Designing a nanobody against an acetolactate synthase 3 regulatory subunit domain protein from Sphingomonadales

Target sequence: MNDKIRIDFAMAEGAVLRVLGLIERRGYRLCAIGMTEHEDGETASMELEIAARDAGRDLAVLDRQIRRLVGIRAVARFPMPMASAA

Starting nanobody (both chains numbered sequentially): QVQLVESGGGLAKPGGSLRLSCVATGTIISDFLVGWYRQAPGKDRELVAEILDEDAISYADSVKGRFTISRDDAKNAVYLQMSDLKSEDTAVYYCNINDDTPTPDSYEGVDYWGQGTRVTVSS

Modelled complex:
């Protein structure tokens, strides 16, 4: 079963490649990739479909690693985890 | 130069316990994903456990409920407590540190691996 994630990020040289490289190094196969630049010309969203290569990998670990990259504004997983106001 | 030194492997009987330790030198691991992989004879290396922090931990399905990963960033170390050992847990266990810090000229991170510690579970 593939996981779907959306990543909102600040446009900067290399930002897309750093995210994709991290995902592959963490043991995920990239299955589908889409990106939309936002109206402000300074931010964008990536929508990704990925599949873990090892049984038992927890997407929460990858989520936390992505959030640590410079310029990442939000990470959303689908189906959406329990929504948090904070 | 980054070095990872594993210890704690050895011979165990089924149902027994072992505690693996990995101490890193040459880098500070507090911001990195760290973990344990294992490789049995004739098989590919597989994830056993990984930990970023208390709320971000993965375990292989085959070890859930039996193994516990932990880290002690003050000691620059990661541990694997193995309980209820089974013959299929026999393997060389490798410590792994994942340094995904980007540099201006690179989009790739670096993985560091220890030399491994052997765990043998036999009756």
């Amino acid at each position: 079963m593939n996981d779907k994630i959306r990543i909102d990020f600040a446009m900067a040289e290399g930002a897309v490649l750093r995210v994709l490289g991290l995902i592959e190094r963490r043991g995920y196969r990239l299955c589908a990739i889409g990106m939309t630049e936002h109206e402000d010309g300074e931010t964008a969203s990536m929508e990704l479909e990925i599949a873990a290569r090892d049984a038992g990998r927890d997407l929460a670990v990858l989520d936390r690693q992505i959030r640590r990259l410079v310029g990442i504004r939000a990470v959303a997983r689908f189906p959406m985890p329990m929504a948090s106001a904070a | 130069q980054v070095q990872l030194v594993e210890s704690g492997g050895g011979l165990a009987k089924p149902g027994g316990s072992l505690r693996l330790s990995c101490v890193a030198t040459g880098t500070i691991i507090s911001d990195f994903l760290v973990g344990w992989y294992r490789q049995a004879p004739g098989k590919d290396r597989e994830l056993v456990a990984e930990i970023l922090d208390e709320d971000a931990i993965s375990y292989a399905d085959s070890v859930k409920g039996r193994f516990t990963i932990s880290r002690d960033d003050a000691k620059n170390a990661v541990y694997l407590q193995m309980s209820d050992l089974k013959s299929e847990d026999t393997a060389v266990y490798y410590c792994n540190i994942n340094d995904d810090t980007p540099t201006p000229d690179s989009y790739e991170g670096v993985d560091y691996w220890g030399q491994g510690t052997r765990v043998t579970v036999s009756s």

All structures and binding effects described here were predicted by computation, not measured in a laboratory.

Round 1. After L33G, D53E and Y59D, the binder likely bound far more loosely, and the substitutions were dropped. No reliable pose emerged. In CDR1, L33 had rested against target R26, V61 and Q65, while in CDR2, D53 had formed a salt bridge with target R64 and Y59 had only grazed the surface. Glycine removes the packing side chain and glutamate extends the charge's reach, but their effects could not be separated.

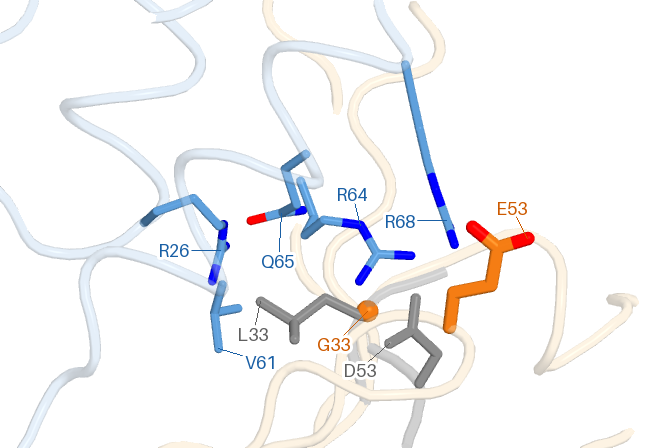
D53E and L33G are laid onto the earlier pose near target R26, V61, R64 and Q65, with old side chains gray, new ones orange and target residues blue. Dashes in these pictures mark polar contacts in a single prediction; the text goes by what most predictions agree on, which may be fewer bonds.

Round 2. The CDR2 pair E50D and S58F was predicted to be strongly affinity-reducing and was discarded. Binder E50 had formed a salt bridge with target R57, and S58 had lain against R57 while hydrogen-bonding to the target's D58 backbone. Aspartate may fall short and phenylalanine lacks the hydroxyl, though no dependable pose was available to check either idea.

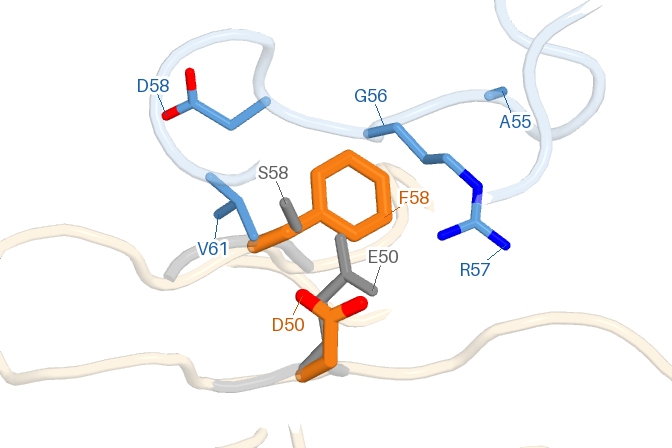
S58F and E50D are overlaid on the earlier pose beside target R57 and D58.

Round 3. D31T with L52M probably left affinity about unchanged, so the starting sequence remained the working design. Binder position 31 kept its hydrogen bond to target R68, as expected for a bond made through the backbone. M52 retained leucine's contacts with target R64 and R68 and added Q65, without evident benefit.

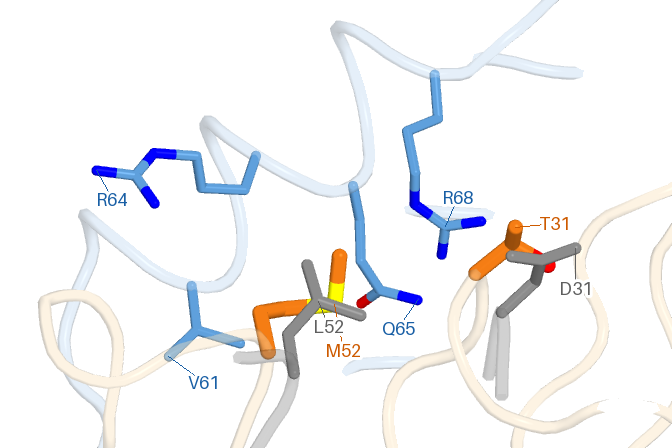
L52M and D31T are shown with target R64, Q65 and R68.

Round 4. With L33Y and E108Y, predicted affinity fell far below the working design's, and neither was kept. The variant could not be placed with confidence. Tyrosine may be too bulky for L33's spot against target R26, V61 and Q65, although replacing E108, a CDR3 residue that brushed target R25, also removed a negative charge.

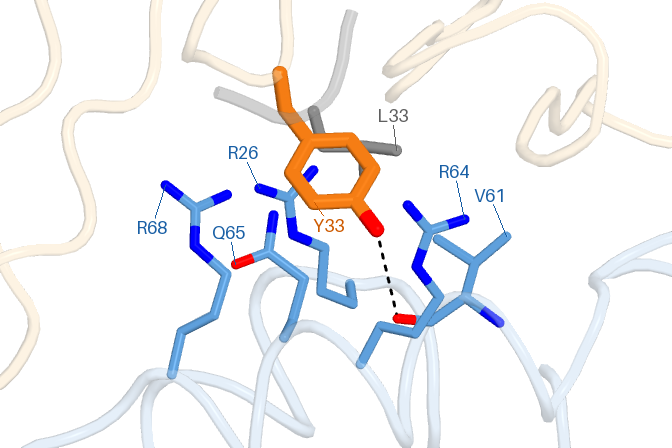
L33Y is shown among target R26, V61 and Q65.

Round 5. Modelled binding improved with D31G and D100E, and this became the working design. G31 preserved the backbone bond to target R68. In CDR3, E100 kept aspartate's salt bridges to target R25 and R26 and its contact with L22, gave up a hydrogen bond to Q65, and now packed against R26 and Q65. Its extra methylene may suit these long side chains, though neither substitution was tested alone. Binder T101 also gained contact with target R68 and L69, while L33 lost R26 and Q65, and framework Y37 lost its hydrogen bond to target R57.

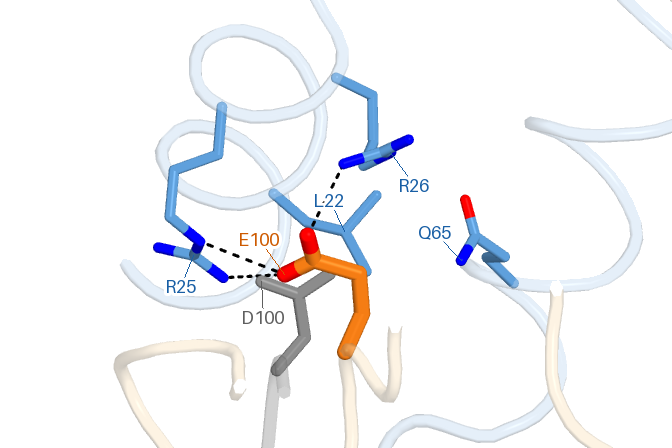
D100E is shown with target L22, R25, R26 and Q65.

Round 6. The E50Y, N98Y variant's affinity probably sank far below the working design's, and it was set aside. In the working design, E50 paired with target R26 and N98 in CDR3 hydrogen-bonded to target Q65. Two large rings plausibly disrupted these polar contacts, but the prediction settled on no trustworthy pose.

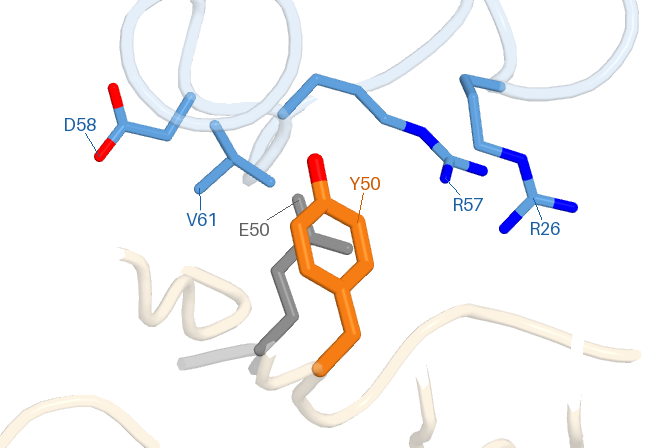
E50Y is shown near target R26 and R57.

Round 7. After Y59V, S106T and Y107F, the binder likely bound more loosely, so the working design stood. F107 in CDR3 reproduced tyrosine's packing on target G14, L17 and R18 and its backbone bond to R25, and positions 59 and 106 stayed peripheral. Binder T101 lost target R68 and L69, but other contacts were gained, leaving the cause unclear.

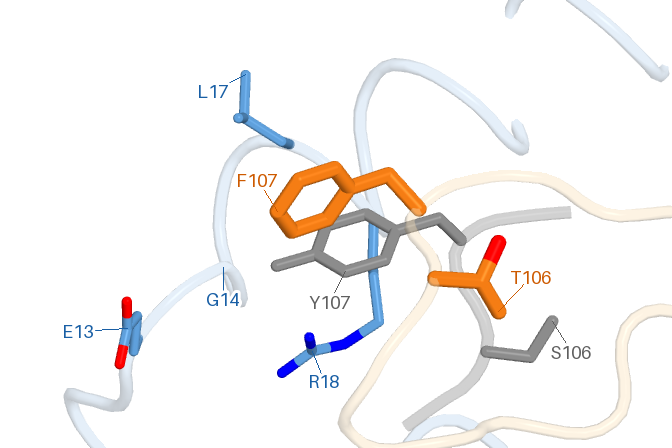
Y107F and S106T are shown near target G14, L17 and R18.

Round 8. A56I, Y59F and Y107W were together predicted to be strongly affinity-reducing and were rejected. I56 in CDR2 kept alanine's contact with target V61 but lost A60, W107 lost target G14, and F59 remained marginal. Binder S58 also lost both its packing on target R57 and its bond to the D58 backbone. The larger residue at 56 may have displaced CDR2.

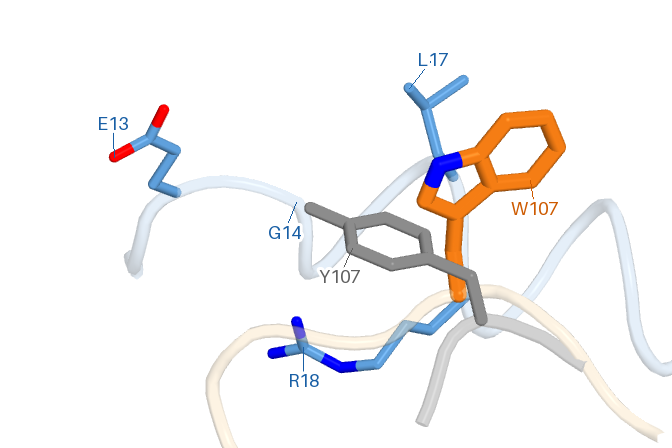
Y107W is shown beside target G14, L17 and R18.

Round 9. G31D, I57N and T101I probably lowered affinity and were not carried forward. Binder position 31 again held its backbone bond to target R68, and position 57 still only skimmed target D58 and V61. I101 added target Q65 to threonine's contacts with R68 and L69. These contacts did not explain the decline.

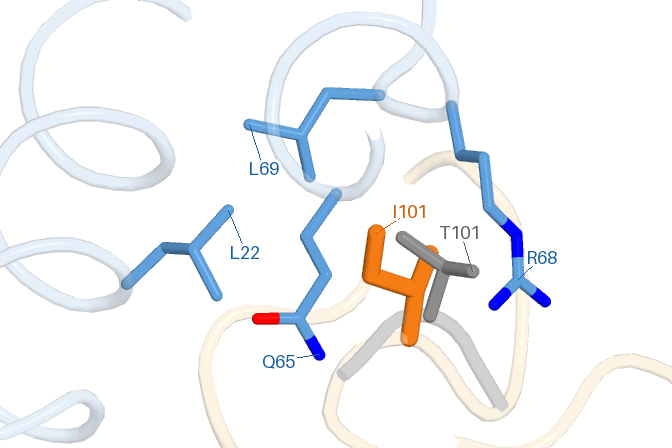
T101I is shown with target Q65, R68 and L69.

Round 10. With L33Y, A56Y and E108G, predicted affinity decreased sharply, no credible pose was found, and the variant was dropped. L33 and A56 had both touched target V61, so two tyrosines may have crowded that patch. As in round 4, however, E108 and its charge near target R25 were lost too.

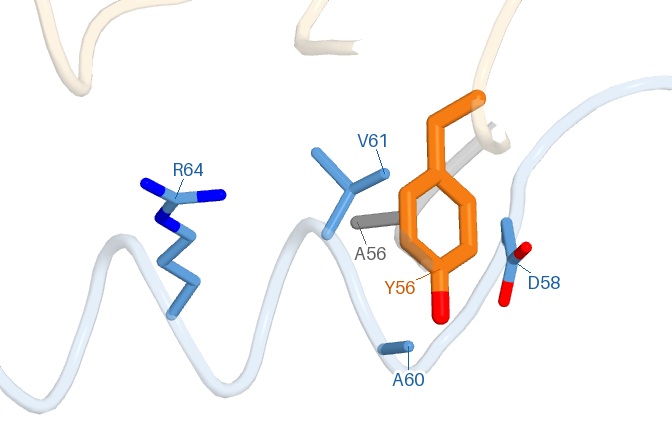
A56Y is shown near target A60, V61 and R64.

Round 11. Computed binding improved with F32K, L52W and Y107M, and all three entered the working design. W52 spread across target R64, Q65 and R68, where leucine had by then touched only R64. An indole ring can lie favorably against arginines, though methionine had reached the same residues in round 3 and no substitution here was isolated. M107 kept the packing on target G14, L17 and R18 without the backbone bond to R25, and CDR1 position 32 made no steady contact before or after. Binder E50 regained its salt bridge to target R57, while E100 lost its bridge to R26 and G31 its bond to R68.

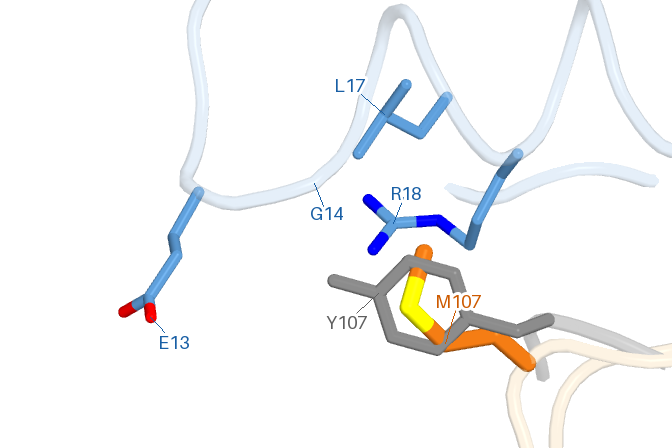
Y107M is shown against target G14, L17 and R18.

Round 12. The N98F variant's affinity probably fell far below the working design's, so asparagine stayed. N98 had lain against target R26 and hydrogen-bonded to Q65. F98 touched target L22, R25 and R26 but could not make that bond, and binder E100 traded its salt bridge with target R25 for one with R68. The added packing apparently did not make up for the disturbed polar network.

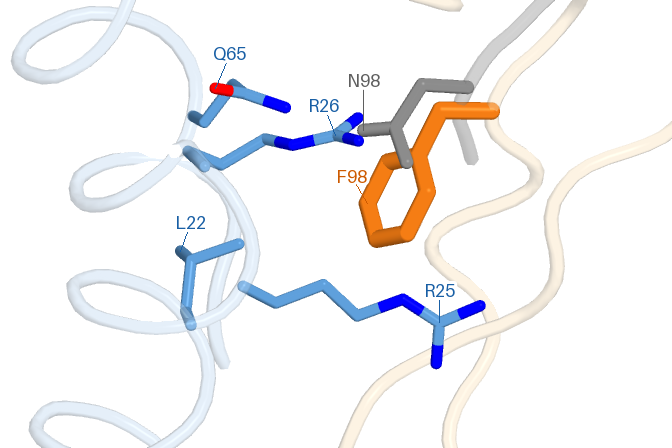
N98F is shown among target L22, R25, R26 and Q65.

Round 13. After I57A and S58G, the binder likely bound far more loosely, and both were discarded. Binder position 57 stayed marginal, while G58 lost serine's packing on target R57 and its hydrogen bond to the D58 backbone. New contacts from binder L47 and Y59 to target G56 did not appear to compensate. With round 2, this suggested that serine's small, hydroxyl-bearing side chain mattered.

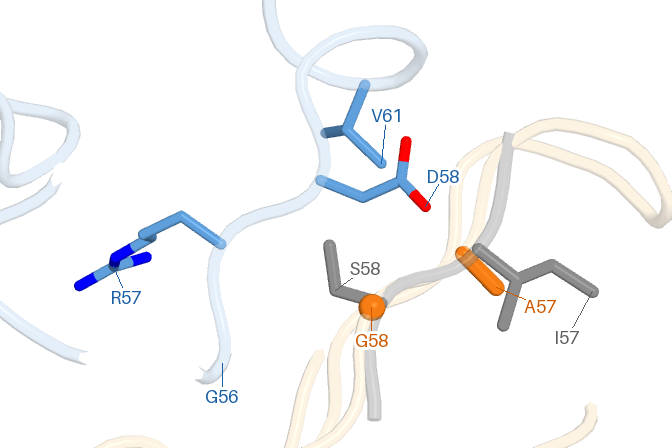
S58G and I57A are shown near target G56, R57, D58 and V61.

Round 14. W52D, S58Y and E108Q were predicted to be strongly affinity-reducing as a set and were rejected. No convincing pose remained. The substitutions removed the ring covering target R64, Q65 and R68, put bulk where serine had met the target's D58 backbone, and neutralized a charge near target R25. Any of these could have contributed.

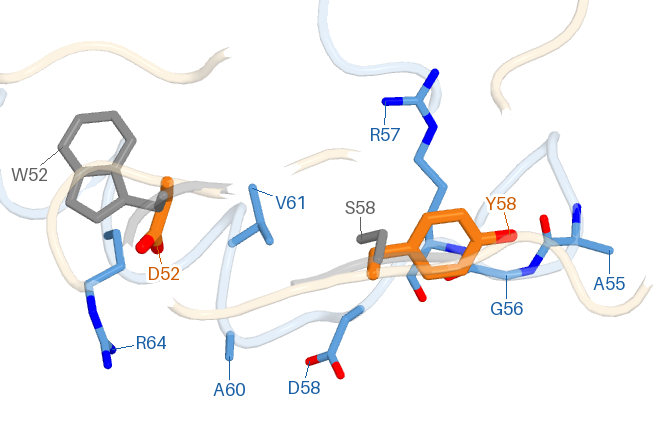
S58Y and W52D are overlaid on the earlier pose near target R57, D58 and R64.

Round 15. N98L probably lowered affinity greatly and was not kept. Leucine, close to asparagine in shape, still packed on target R26 but lost the hydrogen bond to Q65. Binder E100 again lost its salt bridge to target R25, which binder D111 took up. With round 12, this implied that position 98 needed polarity as well as fit.

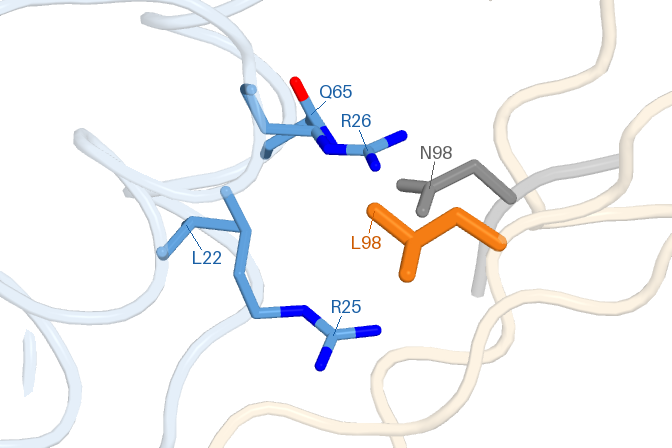
N98L is shown with target R26 and Q65.

Round 16. With D55H alone, predicted affinity increased, and the variant became the working design. Both aspartate and histidine at this CDR2 position only grazed target A60 and R64. Farther away, binder T101 gained contact with target R68 and L69 as P102 lost L69. The local contacts did not account for the gain, which may have been indirect.

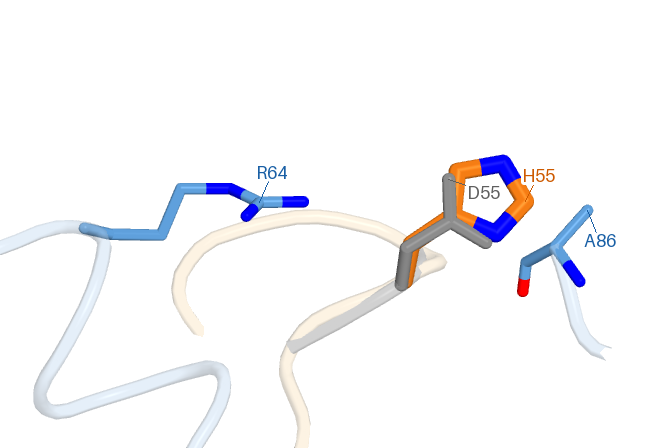
D55H is shown near target R64 and A86, with the old binder laid onto the new pose.

Round 17. Modelled binding worsened with D105L and S106A, so the working design was retained. Both CDR3 residues had brushed target R18, and their nonpolar replacements made no steady contact. Binder E100 lost its packing on target R26, and T101 lost target R68 and L69. The polar pair may have helped position the loop.

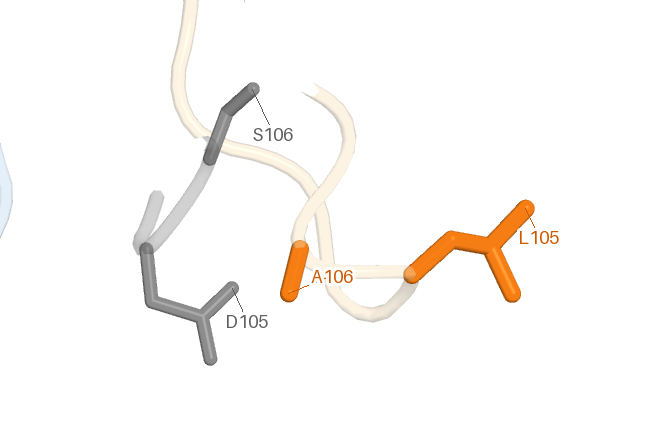
D105L and S106A are shown with the old binder laid onto the new pose and no target residue close enough to draw.

The best design overall came from round 16 and carried D31G, F32K, L52W, D55H, D100E and Y107M. It was predicted to bind far better than the start, with a confidently modelled interface.

Final sequence: QVQLVESGGGLAKPGGSLRLSCVATGTIISGKLVGWYRQAPGKDRELVAEIWDEHAISYADSVKGRFTISRDDAKNAVYLQMSDLKSEDTAVYYCNINDETPTPDSMEGVDYWGQGTRVTVSS

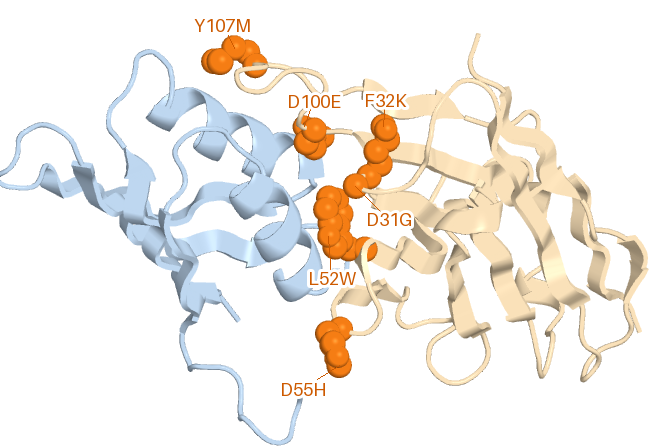
The whole final complex is shown with the target pale blue, the binder pale orange and side chains that differ from the start as orange spheres.

On this arginine-rich target, the predictions favored acidic binder residues at three places: E50 for target R26 and R57, D53 for R64, and E100 for R25. They favored small polar side chains at N98, bonded to target Q65, and S58, bonded to the target's D58 backbone. Packing came from binder L33 and a small A56 around target V61, framework L47 on R57, a broad W52 across R64, Q65 and R68, T101 on R68 and L69, and a flexible M107 on L17 and R18. Histidine was preferred to aspartate at binder position 55.

The predictions argued most directly against hydrophobic replacements for binder N98. Replacing S58 or L33, enlarging A56, and making D105 and S106 nonpolar also fared poorly, though always in combined substitutions.